Interviewer: The target is bis(5'-nucleosyl)-tetraphosphatase (asymmetrical), with this sequence: MLRKKTIGLIIFKKQGPAIRYLLLHHGGDYWNFPKGRPEAGEAERETALRELREETGIGEVKVIDGFLDGYDYDFDTKIENGEKQQINKTAIFFLGEVGETAVEVSHEHLDFGWFDYETALKRLFYQNGRDLLKRVHKFIVAGQEIVL

The starting antibody Fv has a heavy chain (HC) and a light chain (LC), each numbered sequentially: VH: EVQLQESGPSLVKPSQTLSLTCSVTGDYYRFYNWSWIRKFPGNKLEYMGYIFSRGRTNYHPSLKSRISITRDTSKNQHYLQLSSVTTEDTATYYCANEDGEYWGEGTLVTVSA VL: DIVLTQSPATLSVTPGDSVSLSCRASQSVNNDLHWYQQKSHESPRLLIKYATTLESGIPSRFSGSGSGTDFTLSINSVETEDFGMYFCQQVRYTPLTFGGGTKLEIK

Modelled complex:
């Protein structure tokens, strides 16, 4: 089974008491987090930061220590001779906080949005992305309650 | 910095189930996959399988009918169970993260009557 | 399964020599190949990831090269602490597989 990996950043900002999440519009109903494939010799964090900059123009982000999460899934695709190639795809994400920043979507995306938690859940196209956001939101809220 | 430590019995009888625990301390959240690897006498390494953070597993095909890898995220622990063992399962067992950056110290398990 | 063939099985050298260890894959694994060192009574230690990337904390005398099916681990000026076993691992296809190893020993 061929293994493929994409790496991204889940981006949030605080607007008063609210937490807003950045999603990118790919087309139709498809909204997702910024992510992409690693380049040769990149560490995973380097990939996430590069993809964020390329897709959104964001260059200043506080990467949150203690968070790295994601999902995987299997699918079949047809190769040139019509045979099936089984693929295990992994998408992993760092968590990043930004202040007020401009977003300039690349030509690969139709739009962007900053959504509150409930709206972001509805916009995420796949269940595994929605489940990931639930874990992210729980992590952020728990971090706000921890006193050292 | 992460530390991994295997624990479990060092001697198992043939036909029994081998059960090992991997305990992880430190930056647990930096990793998304956890692996079990064994080293046979004669220095042969075998990648047994891994568990992804969501509980999905991938096993070596030769072990698929006998192996179970599970996790308890509340304890930062991962577990290996290998059923119906024979003397050919005698090996040093390691847990590791998928990329192999961190390994446990290893634990020798001898399968003997 | 992807078979990784390491050669030579044993390499006897004097400290200060420079050496090359070979790993050949039964089909292309692109650059998805790692190198490990394992000394007696120790766990494996990652040296090189993705064929060429030196792991943090590994001495610069170690380097990796190759892609596709043919890979090389090079040690420039072997030191006494370098003796032990060396393994390659492919991570492109499941099941993940290791090579049979090369023993680096003092001549």
């Amino acid at each position: 089974m061929l293994r493929k990996k994409t790496i991204g950043l889940i981006i949030f900002k605080k607007q008063g008491p609210a937490i807003r999440y950045l999603l990118l519009h790919h087309g139709g109903d498809y909204w997702n987090f910024p992510k992409g494939r690693p380049e040769a010799g990149e560490a995973e964090r380097e990939t996430a930061l590069r993809e964020l900059r390329e897709e959104t123009g964001i260059g200043e982000v506080k990467v949150i220590d203690g968070f790295l999460d994601g999902y995987d899934y299997d699918f079949d695709t047809k190769i040139e001779n019509g045979e099936k190639q089984q693929i295990n795809k992994t998408a992993i994400f760092f968590l990043g906080e930004v202040g007020e920043t401009a977003v300039e979507v690349s030509h690969e995306h139709l739009d962007f949005g900053w959504f509150d938690y409930e709206t972001a859940l509805k916009r995420l196209f796949y269940q595994n992305g929605r489940d990931l956001l639930k874990r992210v939101h729980k992590f952020i809220v728990a971090g706000q309650e921890i006193v050292l | 910095e992460v530390q991994l430590q295997e624990s479990g019995p060092s001697l198992v009888k043939p036909s029994q189930t081998l059960s090992l625990t991997c305990s992880v301390t430190g930056d647990y959240y930096r990793f998304y996959n956890w692996s079990w690897i064994r080293k046979f006498p004669g220095n042969k390494l075998e990648y047994m399988g891994y568990i992804f953070s969501r509980g999905r597993t991938n096993y070596h095909p030769s072990l698929k009918s006998r192996i179970s890898i599970t996790r308890d995220t509340s304890k930062n622990q991962h577990y290996l169970q290998l059923s119906s063992v024979t003397t050919e399962d005698t090996a040093t067992y390691y847990c590791a993260n998928e990329d192999g950056e961190y390994w446990g110290e290893g634990t020798l398990v001898t399968v003997s009557a | 399964d992807i078979v990784l063939t390491q050669s030579p099985a044993t390499l006897s050298v004097t400290p200060g020599d420079s050496v090359s260890l070979s790993c050949r894959a039964s089909q292309s694994v692109n650059n998805d190949l790692h190198w490990y060192q394992q000394k007696s009574h120790e766990s494996p230690r990652l040296l090189i990831k993705y064929a060429t990337t030196l792991e943090s904390g590994i001495p610069s005398r170690f380097s990796g090269s190759g892609s596709g099916t043919d890979f090389t681990l090079s040690i420039n000026s072997v030191e006494t602490e370098d003796f032990g076993m060396y393994f390659c691992q492919q991570v492109r296809y499941t099941p993940l597989t290791f090579g049979g190893g090369t023993k680096l020993e003092i001549k």

Where does it sit?

Designer: Mainly across the target's strands, including Leu2, Arg3, Lys5, Asp69 through Asp74, and Thr90, with loops and helices at the edges. All structures and binding effects here are computed, and none is measured.

Interviewer: The first candidate combines HC N58H and LC T94L. Asn58, in CDR-H2, has no stable contact; Thr94, in CDR-L3, lies against target Arg3 and makes a backbone hydrogen bond with Met1. Does it gain or lose affinity?

Designer: It gains predicted affinity and becomes the running best. His58 hydrogen-bonds to target Asp72, while Leu94 keeps the old contacts and adds packing against Met1 and Asn88. Either larger side chain could be helping by reaching more surface.

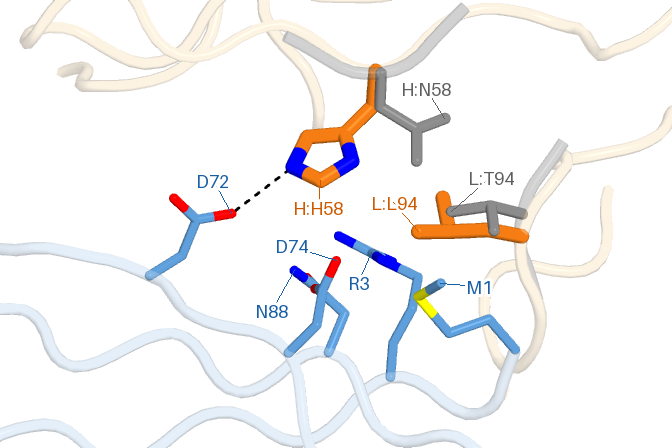
LC T94L and HC N58H near target Met1, Arg3, Asp72 and Asn88, with old side chains gray, new ones orange and target residues blue. Only one of the repeated predictions is pictured each time, with dashes for its possible hydrogen bonds; some don't hold up in repeat predictions, and the text doesn't count them.

Interviewer: Next come HC R30Y and F52W. Arg30, in CDR-H1, grazes target Leu68; Phe52, in CDR-H2, rests on Gly70, Tyr71, Thr90 and Ile92. What's the verdict?

Designer: Unfavourable, with weaker predicted binding. Tyr30 reaches target Asp65 and Gly66, and Trp52 adds a hydrogen bond to Asp72. These added contacts don't explain the loss, and both edits are dropped.

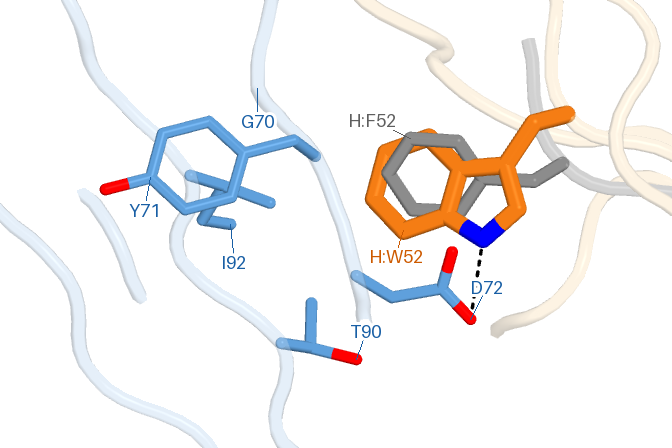
HC F52W with target Gly70, Tyr71, Asp72, Thr90 and Ile92.

Interviewer: LC Arg92 contacts target Leu2 and pairs backbones with Arg3. Is R92L affinity-enhancing, affinity-reducing or neutral?

Designer: Roughly neutral in the prediction, so Arg92 stays. Leucine makes the same contacts, suggesting that the charge matters little here.

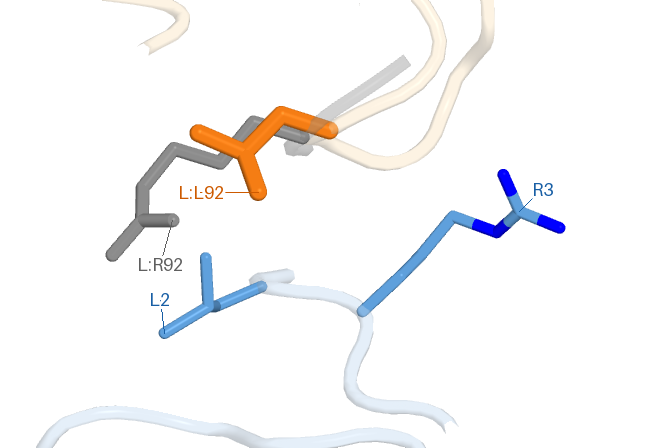
LC R92L with target Leu2 and Arg3.

Interviewer: I'm considering ordering HC R56E with LC Y93F. Arg56 forms salt bridges with target Asp72 and Asp74; Tyr93 leans on Leu2. Better or worse than the running best?

Designer: Much worse; predicted binding drops sharply, and neither edit is kept. Phe93 still meets target Leu2, but Glu56 has no lasting contact, and HC Tyr32 loses its bond to target Lys5. Repulsion between glutamate and the aspartates is plausible, though the pairing leaves that unproven.

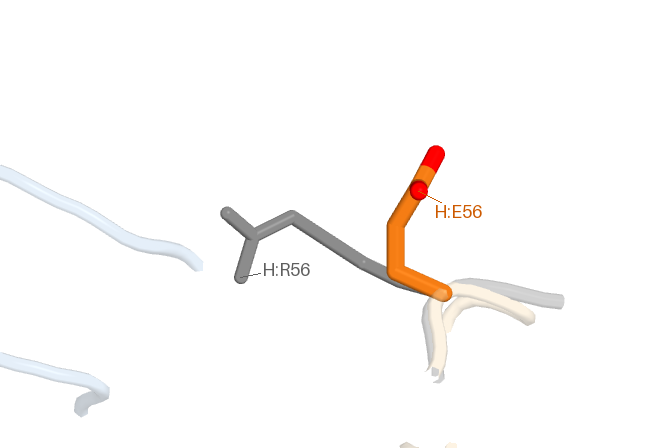
HC R56E, with the old binder laid onto the new pose and no target residue close enough to draw.

Interviewer: Take HC F52L with R56N, replacing the ring on target Gly70, Tyr71, Thr90 and Ile92, and the arginine bridging the aspartates. Does recognition improve?

Designer: No, modelled recognition worsens, so the running best stands. Leu52 touches only target Asp72, to which Asn56 hydrogen-bonds. HC Tyr32 also loses its bonds to target Lys5 and Glu44. Leucine may cover the strand less well than a flat ring, but either edit could contribute.

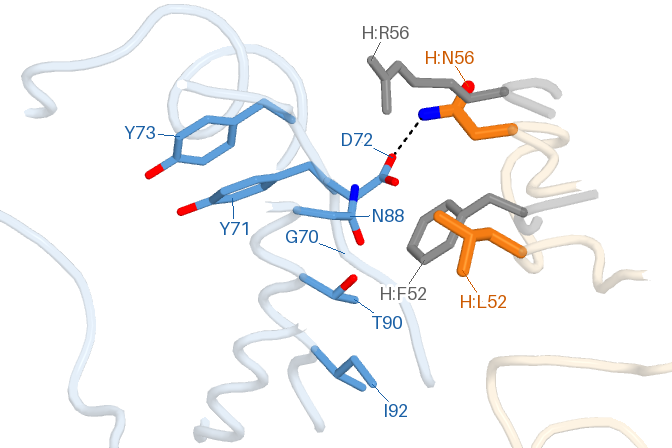
HC F52L and R56N with target Gly70 through Tyr73, Asn88, Thr90 and Ile92.

Interviewer: LC Tyr50, in CDR-L2, only brushes target Lys5. Is Y50I worse at binding than the running best?

Designer: No, it is predicted to be about equivalent, and isn't adopted. Isoleucine makes no persistent contact, and there was probably little to lose.

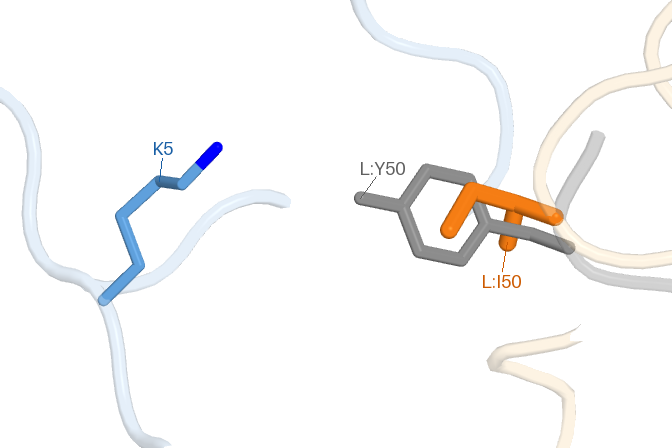
LC Y50I beside target Lys5.

Interviewer: HC Asn33, in CDR-H1, has no regular partner on the target. Does N33K gain or lose affinity?

Designer: It gains computed affinity and becomes the running best. Lys33 forms a salt bridge with target Asp72 and hydrogen-bonds to Thr90. HC Tyr50 also bonds to Asp72, while HC His58 lets go of it. Lysine's reach and positive charge apparently outweigh the cost of lying near target Arg3.

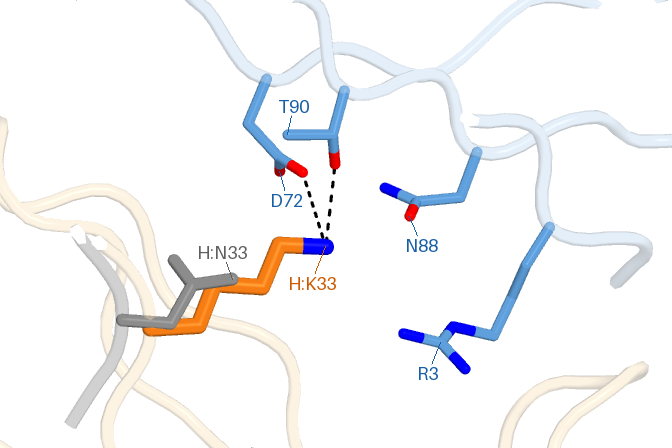
HC N33K with target Arg3, Asp72, Asn88 and Thr90.

Interviewer: Now HC E98Q with LC Y93N. Glu98, in CDR-H3, forms a salt bridge with target Arg3; Tyr93 covers Met1 and Leu2. Your verdict?

Designer: Strongly unfavourable, with much weaker predicted binding, so both are discarded. Gln98 has no stable partner, Asn93 retains only target Met1, and HC Tyr32 loses several contacts. Losing the charge pair, the aromatic packing or both could account for it.

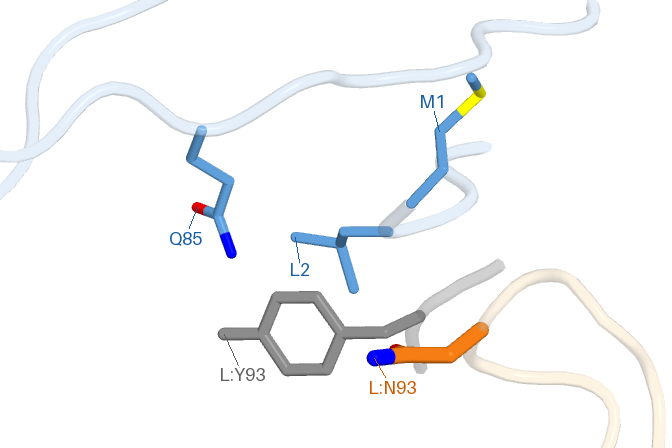
LC Y93N with target Met1, Leu2 and Gln85.

Interviewer: HC Tyr29, in CDR-H1, sits against target Gly66. How would you classify Y29R?

Designer: As approximately neutral for predicted affinity, so it isn't kept. Arginine just skims target Leu68, implying that the Gly66 contact contributes little.

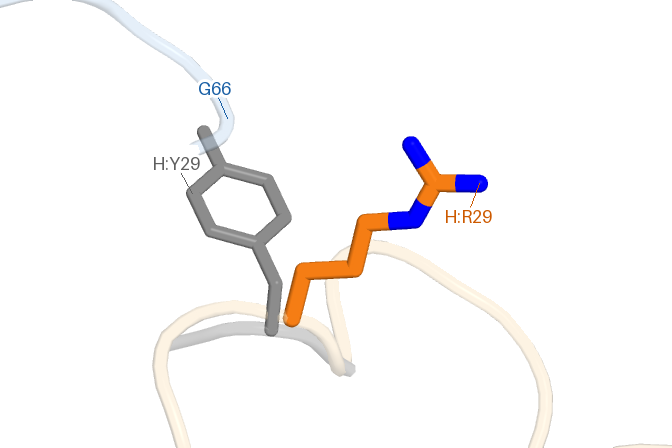
HC Y29R near target Gly66.

Interviewer: HC R30A shortens the side chain that grazes target Leu68. If I order it, should I expect better or worse binding?

Designer: Neither; expect about the same, and Arg30 stays. Alanine also grazes Leu68, so the long side chain seems dispensable.

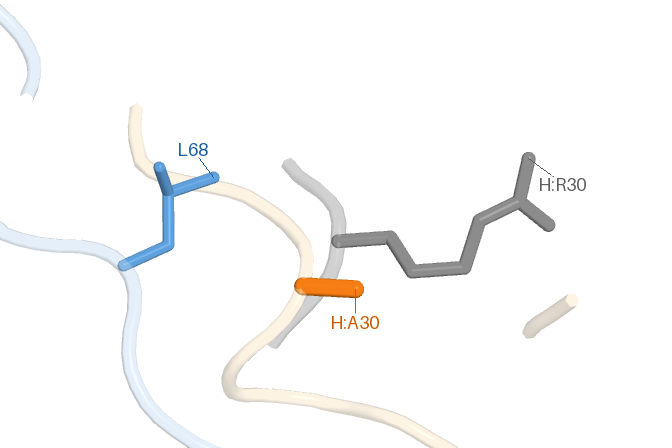
HC R30A near target Leu68.

Interviewer: HC Y29F removes the hydroxyl from the ring against target Gly66. Does that improve recognition?

Designer: No, computed recognition is essentially unaffected, and Tyr29 remains. Like arginine, phenylalanine only lightly touches target Leu68, again suggesting a tolerant edge position.

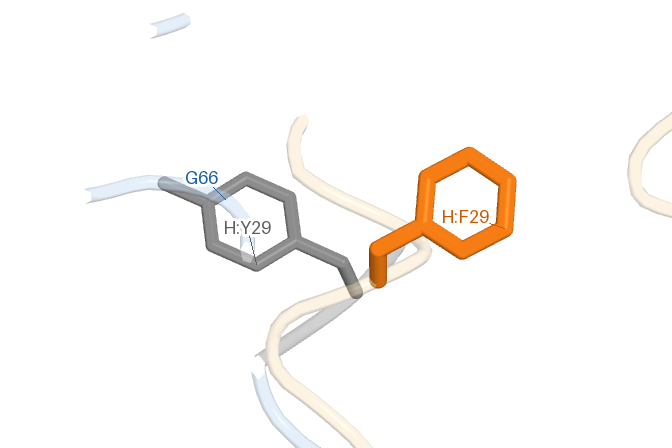
HC Y29F near target Gly66.

Interviewer: Consider HC Y32F with LC L94R. Tyr32 hydrogen-bonds to target Lys5 and Glu44 and nestles against Leu68, Thr90 and Ile92. Leu94 contacts Met1, Arg3 and Asn88. Is this candidate worse than the running best?

Designer: Yes, far worse in the prediction, and it is set aside. The model finds no reliable binding arrangement, so new contacts can't be described. Phenylalanine lacks the hydrogen-bonding hydroxyl, and arginine could repel target Arg3, but both explanations are conjecture.

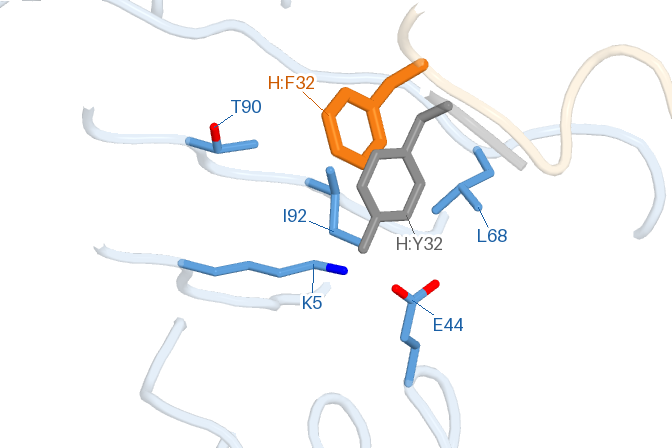
HC Y32F with target Lys5, Glu44, Leu68, Thr90 and Ile92.

Interviewer: What about HC R56N alone? Arg56 currently lies on target Asp72 and Tyr73, with salt bridges to Asp72 and Asp74. Is affinity gained or lost?

Designer: Gained, as predicted, making this the running best. Asn56 hydrogen-bonds to the side chain and backbone of target Asp72, and HC His58 now bonds to Asp74 and Asn88. With HC Lys33 supplying positive charge, a compact amide may fit better here. The earlier Asn56 candidate lacked Lys33 and carried F52L, so either difference could explain the contrast.

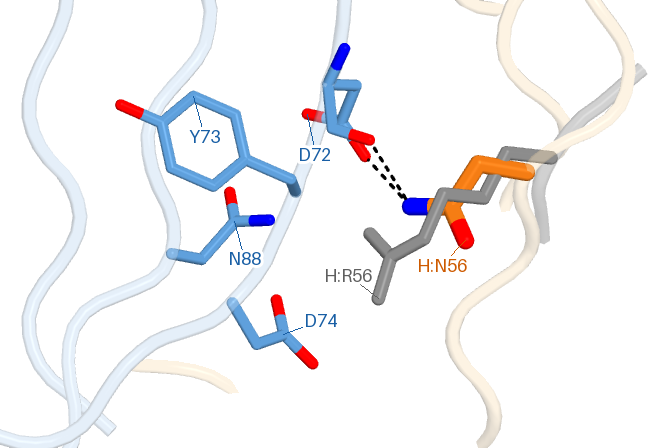
HC R56N with target Asp72, Tyr73, Asp74 and Asn88.

Interviewer: Then HC Y32I with F52L. Tyr32 bonds to target Lys5 and Glu44 while packing nearby; Phe52 spans Gly70 through Asp72. What's the verdict?

Designer: Very unfavourable for predicted binding, so both aromatics stay. Ile32 touches target Leu68, Asp69 and Ile92 but cannot make the hydroxyl's bonds, and Leu52 loses Gly70. The salt bridges from HC Lys33 to target Asp72 and HC Arg54 to target Asp69 also disappear. The rings may help position their neighbours, though their separate roles are unresolved.

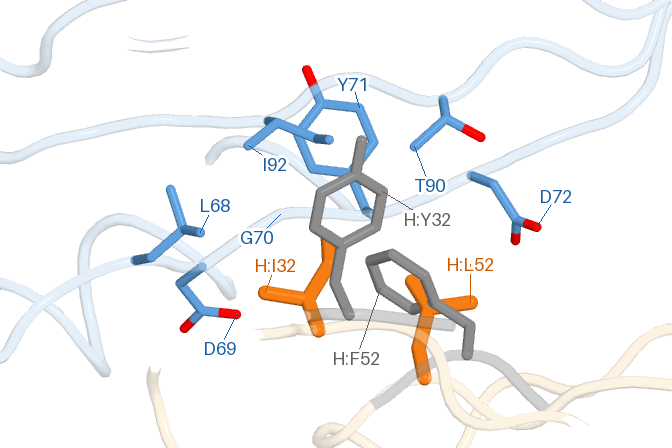
HC Y32I and F52L with target Leu68 through Asp72, Thr90 and Ile92.

Interviewer: HC Tyr28, in CDR-H1, makes no consistent target contact. Is Y28S enhancing, reducing or neutral?

Designer: About neutral for modelled affinity, so it isn't retained. Serine likewise stays out of contact, which probably explains it, although HC Tyr29 picks up target Phe67.

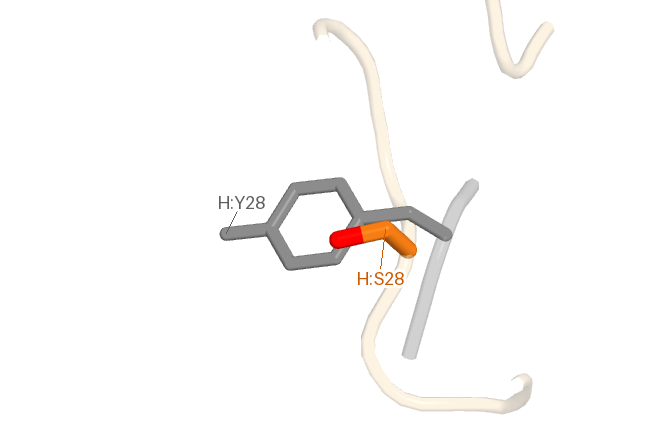
HC Y28S, with no target residue close enough to draw.

Interviewer: Which design is best overall?

Designer: The one carrying HC N33K, R56N and N58H with LC T94L. It is predicted to bind far better than the start, with a confidently modelled interface. Its sequence is: VH: EVQLQESGPSLVKPSQTLSLTCSVTGDYYRFYKWSWIRKFPGNKLEYMGYIFSRGNTHYHPSLKSRISITRDTSKNQHYLQLSSVTTEDTATYYCANEDGEYWGEGTLVTVSA VL: DIVLTQSPATLSVTPGDSVSLSCRASQSVNNDLHWYQQKSHESPRLLIKYATTLESGIPSRFSGSGSGTDFTLSINSVETEDFGMYFCQQVRYLPLTFGGGTKLEIK

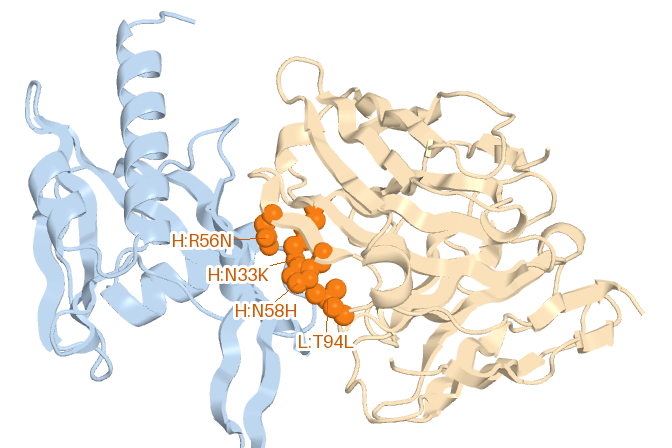
The whole final complex, with the target pale blue, the binder pale orange and side chains that differ from the start as orange spheres.

Interviewer: So what does this target want from a binder?

Designer: The predictions favour hydrogen-bond donors around target Asp72 and Asp74: a positive lysine at HC 33 and a compact asparagine at HC 56, alongside HC Tyr50 and His58. They favour keeping HC Tyr32 between target Lys5 and Glu44, HC Phe52 across the strand, and acidic HC Glu98 opposite target Arg3. CDR-L3 holds the target's N-terminus through backbone bonds and packing from LC Tyr93 and Leu94.

HC 28 to 30, LC 50 and LC 92 tolerate the single edits tried, without a clear gain. The changes to avoid, judging only from paired edits, are an acid at HC 56, arginine at LC 94, neutralising HC Glu98, shrinking LC Tyr93, and replacing HC Tyr32 or Phe52.